# Side-chain replacements in an antibody Fv modelled against a STAS domain protein

The target was a STAS domain-containing protein from Alphaproteobacteria, with the sequence: MTVRLDGQLVRLEGACPVEDAEVLLRLLLASPEAAVDWRACESLHGAVAQVLLASGAPLQGPPASPFLRQWVEPALRAAMRRGGPFPKGEGMP

The starting antibody Fv comprised these variable domains: VH: QITLKESGPTLVKPTQTLTLTCTVSGFILKFADIHWIRQPPGKALEWLGVIWYDDYKDYNAAFMSRLTITKDNSKNQVVLTMNNMDPVDTATYYCARKKPGQSGMAYWGQGTLVTVSS VL: DIQMTQSPSSLSASVGDRVTITCKASQDIDNHLAWYQQKPGKAPKLLIYDADDRDTGVPDRFSGSGYGTDFTFTISSLQPEDIATYFCQQFDDVPFTFGQGTKLEIK

Residues are numbered sequentially along each chain, not by an antibody numbering scheme. All structures and effects on binding described here came from computational prediction and are, presumably, reasonable estimates, but none was measured.

In the starting model, heavy-chain F31 lay against a patch formed by target strand residues L9 and A35 and loop residues P58 and Q60. Heavy-chain R97 paired with target E33. In CDR-H2, W52, Y53 and D54 met a helix bearing target R77 and R81, with Y53 also reaching P58 and L59. Heavy-chain K98 and light-chain H32, F91 and D92 contacted the adjoining target stretch from R82 to G84.

## The heavy-chain loops and light-chain position 32

The first variant, heavy-chain D54→Y/P100→R, came out ahead of the starting design in the prediction. In CDR-H3, P100 had only grazed the target, whereas R100 hydrogen-bonded to the backbone of target P32 and A34 and rested against G56 and A57. Arginine suits such loops because its long side chain can donate hydrogen bonds to several exposed carbonyls. In CDR-H2, Y54 gave up the aspartate's salt bridges to target R77 and R81 but stayed against R77.

The pose also shifted, bringing heavy-chain W52 and Y53 onto target M80 and heavy-chain D58 into a salt bridge with target R81. The gain could not be assigned to either replacement alone, and both were carried forward in the current lead.

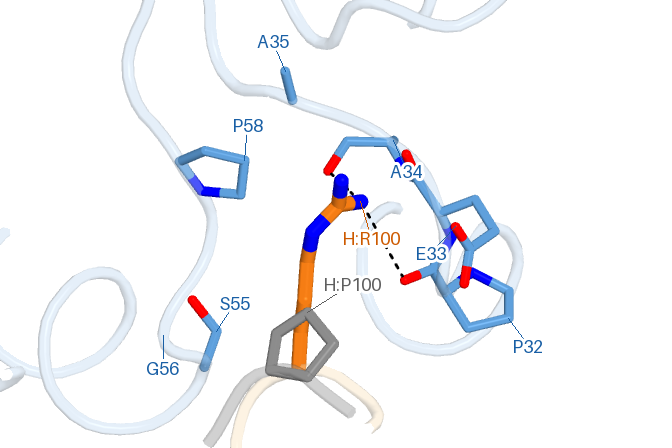
Heavy-chain P100→R, with the old side chain in gray, the new one in orange and target P32 to A35, S55, G56 and P58 in blue. Dashes in these pictures mark polar contacts in a single prediction; a bond that most other predictions lack is treated as absent in the text.

Light-chain H32→Y, in CDR-L1, was inferior to the current lead by the score. The histidine had touched target G83 and hydrogen-bonded to its backbone, while the tyrosine lay against G84 and P87 without that bond. Contact from a larger ring apparently did not make up for a well-placed polar interaction.

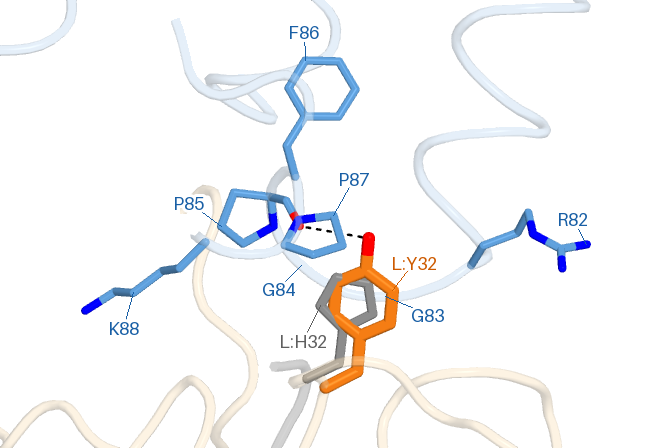
Light-chain H32→Y beside the target segment from R82 to K88.

Heavy-chain F31→L/D58→G fell far behind in the prediction. In the current lead, F31 of CDR-H1 covered target L9, A35, P58 and Q60, and D58 of CDR-H2 paired with target R81. The variant could not be placed reliably on the target, so its contacts were unknown. Shrinking the aromatic side chain, removing the charge, or both could have been responsible.

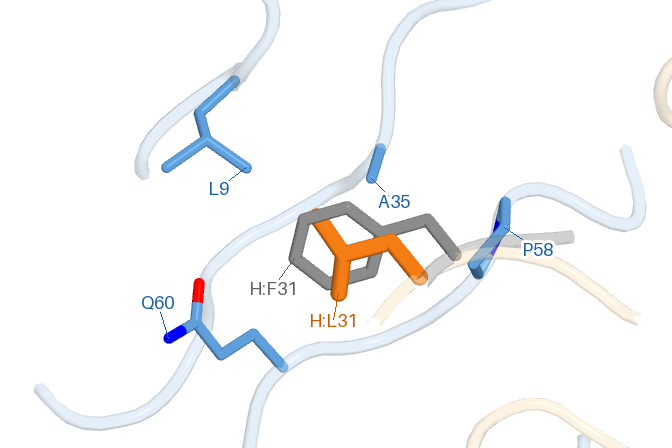
Heavy-chain F31→L with target L9, A35, P58 and Q60.

## The light-chain loops and the base of CDR-H3

In CDR-L3, light-chain D93→E/V94→I came out about level with the current lead and was not kept. D93 had made no persistent contact and E93 only brushed target R82, while valine and isoleucine at position 94 both skimmed R81. Each replacement added one carbon without establishing a firm interaction.

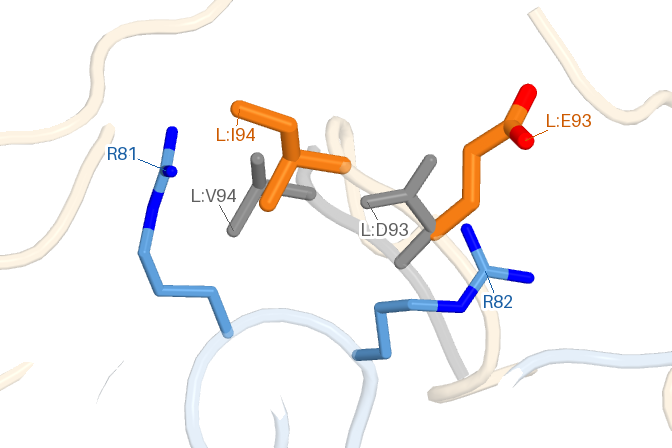
Light-chain D93→E/V94→I with target R81 and R82.

Light-chain N31→D, in CDR-L1, left the score essentially unchanged and was set aside. Neither side chain engaged the target consistently. The hydrogen bond from heavy-chain R100 to the backbone of target P32 disappeared, which suggested that this one bond could be lost at little cost.

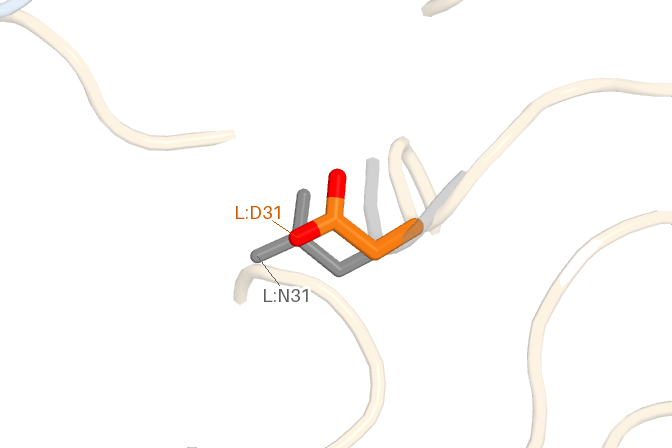
Light-chain N31→D, with no target residue near enough to be drawn.

Heavy-chain K98→R, in CDR-H3, was roughly tied with the current lead in the prediction and was not retained. The lysine no longer had its starting contact with target G83, and arginine reached only the fringes of M80 and G83. The exchange preserved the charge and added little.

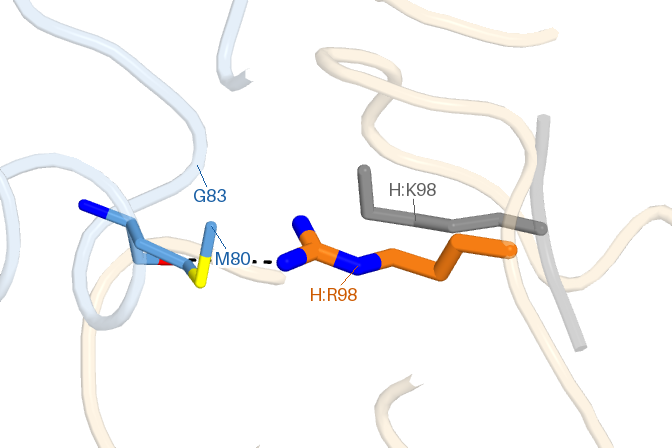
Heavy-chain K98→R with target M80 and G83.

The variant carrying light-chain H32→D came out behind. Aspartate lost the hydrogen bond to the backbone of target G83 and made only glancing contact with R82, G83 and G84. Heavy-chain W52 also left target M80, and heavy-chain R100 lost its bond to P32. Since both a larger aromatic residue and a smaller acidic one were inferior, histidine probably offered a suitable combination of reach and hydrogen bonding.

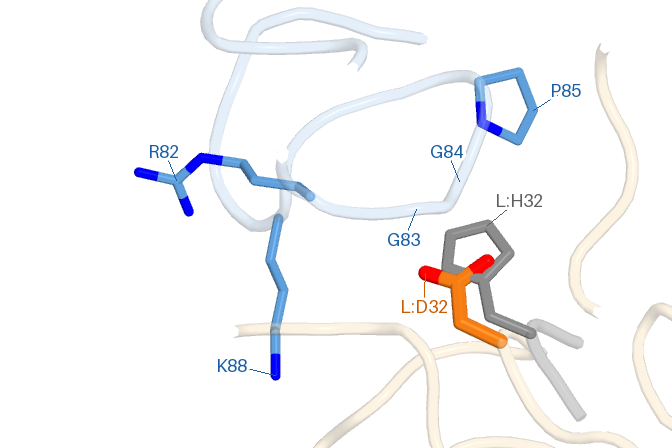
Light-chain H32→D with target R82 to P85 and K88.

At the base of CDR-H3, heavy-chain R97→K was far inferior by the score. Both arginine and lysine formed a salt bridge with target E33, so the contacts did not explain the difference. The broader guanidinium group may have offered better geometry or supported the loop, but charge alone was evidently insufficient.

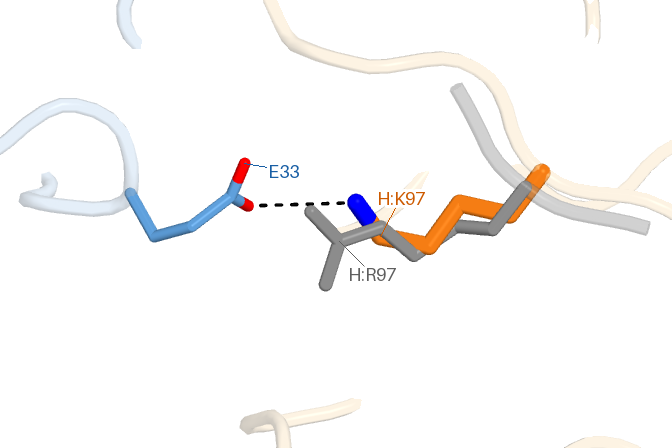
Heavy-chain R97→K with target E33.

Light-chain D93→S made no appreciable difference in the prediction and was not adopted. Neither residue held a stable contact with the target. Together with the earlier glutamate variant, this suggested a tolerant position in CDR-L3.

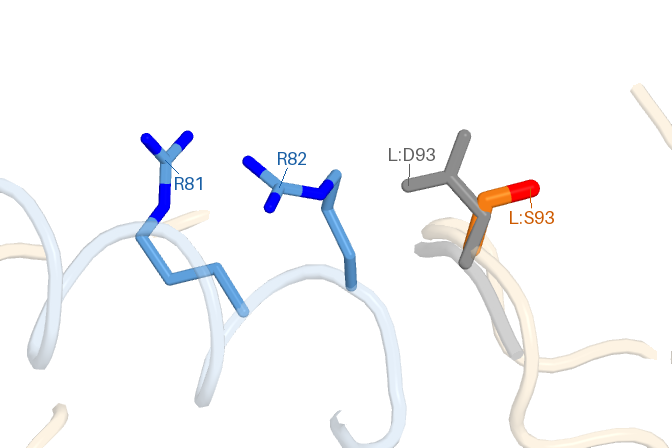
Light-chain D93→S with target R81 and R82.

## The interface rim and the middle of CDR-H3

Heavy-chain F27→R/Y56→W came out far behind the current lead. In CDR-H1, F27 had scarcely reached target E33, whereas R27 lay against it, formed a salt bridge and hydrogen-bonded to its backbone. In CDR-H2, position 56 had only marginal contact with target R81 before and after. These contacts did not account for the decline. The phenylalanine may have supported the fold of its loop, although an effect of the tryptophan could not be excluded.

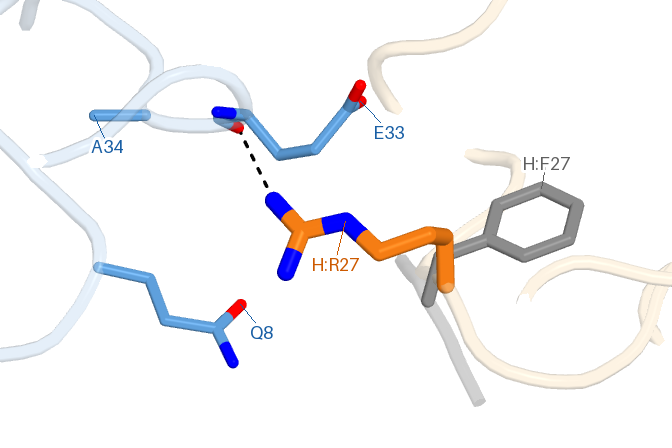
Heavy-chain F27→R with target Q8, E33 and A34.

A variant spanning CDR-H1 and CDR-L1, heavy-chain K30→Y/light-chain D30→E, proved greatly inferior by the score. Heavy-chain K30 had lightly touched target Q60, and tyrosine found no lasting contact. Light-chain D30 had lain against target K88 in a salt bridge, whereas the longer glutamate merely brushed P87. The bond from heavy-chain R100 to target P32 was also lost. The missing salt bridge was a plausible cause, but the two replacements were not separated.

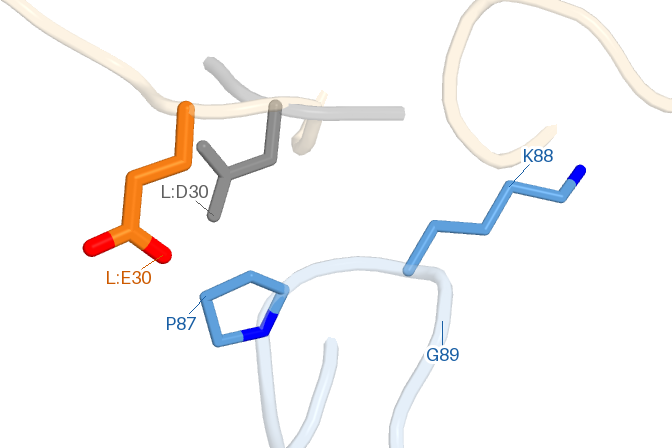
Light-chain D30→E with target P87, K88 and G89.

With heavy-chain G101→T, in CDR-H3, the design came out behind in the prediction. Glycine had formed a hydrogen bond between its own backbone and that of target S55. Threonine lost this bond and only skirted A54, S55, G56 and G83. Its branched side chain probably hindered the close approach of the two main chains.

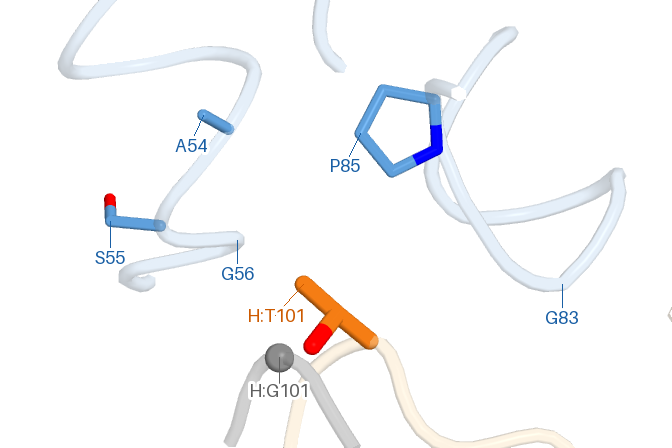
Heavy-chain G101→T with target A54, S55, G56, G83 and P85.

## Around the target's arginine-bearing helix

Light-chain F96→Y, in CDR-L3, was superior by the score and became part of the current lead. Phenylalanine had made only slight contact with target R81, while tyrosine hydrogen-bonded to that residue's backbone. Because this single replacement kept the ring and added only a hydroxyl, the new bond was the likely source of the gain.

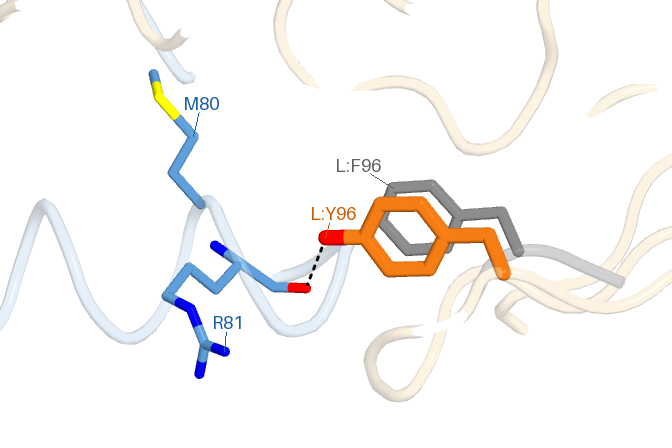
Light-chain F96→Y with target M80 and R81.

Light-chain N31→D, tried again on this background, came out about even and was again left out. The aspartate now grazed target K88, where asparagine had made no regular contact, and heavy-chain R100 gained contact with target S55. Neither change appeared to matter much.

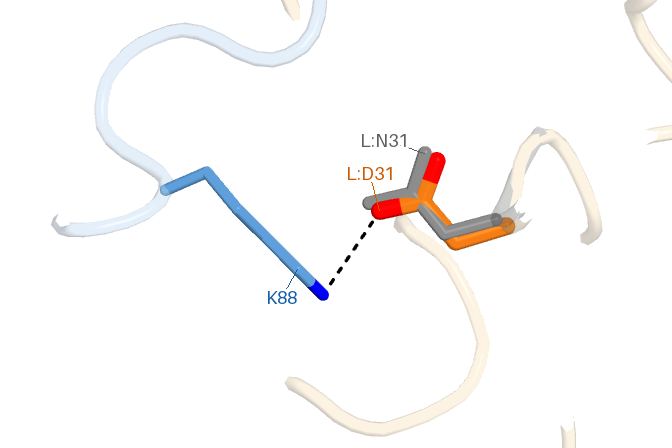
Light-chain N31→D with target K88.

Heavy-chain D33→N/Y56→E came out ahead in the prediction, and both replacements entered the current lead. Position 33, in CDR-H1, remained at the edge of target M80. Y56 by then had no consistent contact, but E56 formed a salt bridge with target R77, the arginine that had lost an acidic partner when heavy-chain D54 was replaced. Heavy-chain R100 also settled against target S55. The new charge pair offered the most direct explanation, although neutralizing D33 could have contributed.

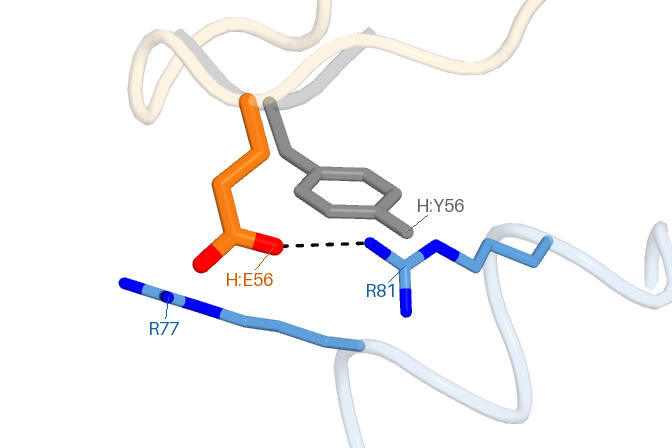
Heavy-chain Y56→E with target R77 and R81.

## Heavy-chain contacts around target Q60 and R77

Heavy-chain F31→P/G101→A trailed the current lead by a wide margin in the prediction. Proline kept the contacts with target A35 and P58 but lost those with L9 and Q60. Alanine, unlike threonine, preserved the backbone bond to target S55, and light-chain D52 gained a salt bridge with target K88. The reduced coverage at position 31 was therefore the likelier cause, consistent with the earlier leucine variant, though F31 was never replaced alone.

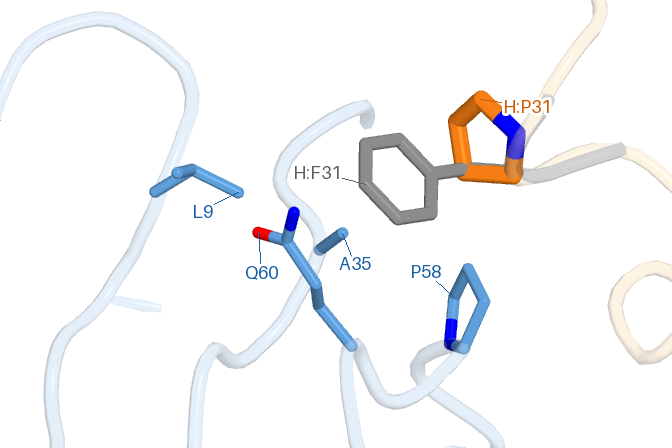
Heavy-chain F31→P with target L9, A35, P58 and Q60.

Heavy-chain K30→L/Y54→Q was far inferior by the score. Leucine lost the lysine's faint contact with target Q60, and glutamine barely reached target R77, against which the tyrosine had rested. New contacts with target G83, a hydrogen bond to its backbone from heavy-chain K98 and packing by light-chain F91, did not compensate. An aromatic face suits arginine's flat guanidinium group, so losing Y54 may have mattered. However, both variants that replaced K30 fell far behind, leaving a role for the lysine open.

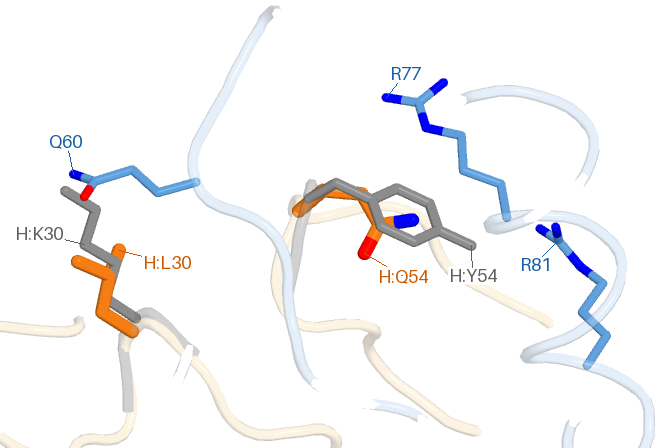
Heavy-chain K30→L/Y54→Q with target Q60, R77 and R81.

## The interface as a whole

The best design carried heavy-chain D33→N/D54→Y/Y56→E/P100→R and light-chain F96→Y. It came out far ahead of the starting design in the prediction, and its interface was modelled with confidence.

Its sequence was: VH: QITLKESGPTLVKPTQTLTLTCTVSGFILKFANIHWIRQPPGKALEWLGVIWYYDEKDYNAAFMSRLTITKDNSKNQVVLTMNNMDPVDTATYYCARKKRGQSGMAYWGQGTLVTVSS VL: DIQMTQSPSSLSASVGDRVTITCKASQDIDNHLAWYQQKPGKAPKLLIYDADDRDTGVPDRFSGSGYGTDFTFTISSLQPEDIATYFCQQFDDVPYTFGQGTKLEIK

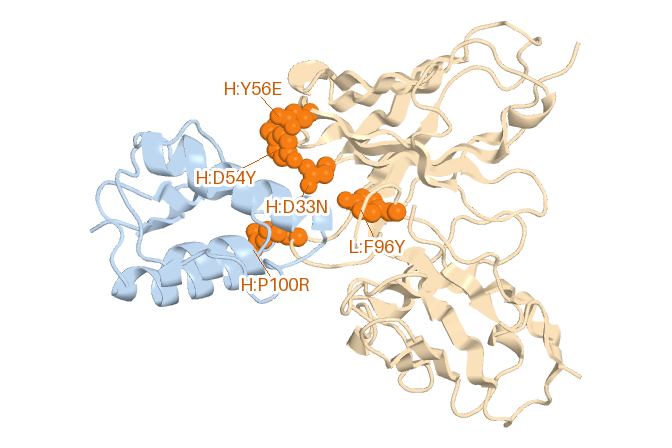
The whole final complex, with the target in pale blue, the binder in pale orange and the side chains that differ from the start as orange spheres.

The predictions favored a binder that met the target's basic helix with both aromatic and acidic side chains. Heavy-chain W52, Y53 and Y54 together covered target R77, M80 and R81, while heavy-chain E56 and D58 paired with R77 and R81, respectively. In the final model, light-chain D30 and D92 both paired with target R82. Away from the helix, the favored arrangement placed heavy-chain F31 across target L9, A35, P58 and Q60, heavy-chain I28 against Q8, and heavy-chain R97 opposite E33.

The predictions also favored hydrogen bonds to exposed target backbone. Heavy-chain R100 ultimately reached target L28, S31, P32 and A34, the small heavy-chain G101 bonded to S55, and light-chain Y96 and H32 bonded to R81 and R82, respectively.

By the same predictions, the replacements to avoid were lysine at heavy-chain 97, threonine at heavy-chain 101, and tyrosine or aspartate at light-chain 32. Paired replacements gave less direct reasons to preserve heavy-chain F27, K30, F31, Y54 and D58 and light-chain D30. Light-chain positions 31, 93 and 94 and heavy-chain position 98 tolerated the residues tried, but offered no predicted gain.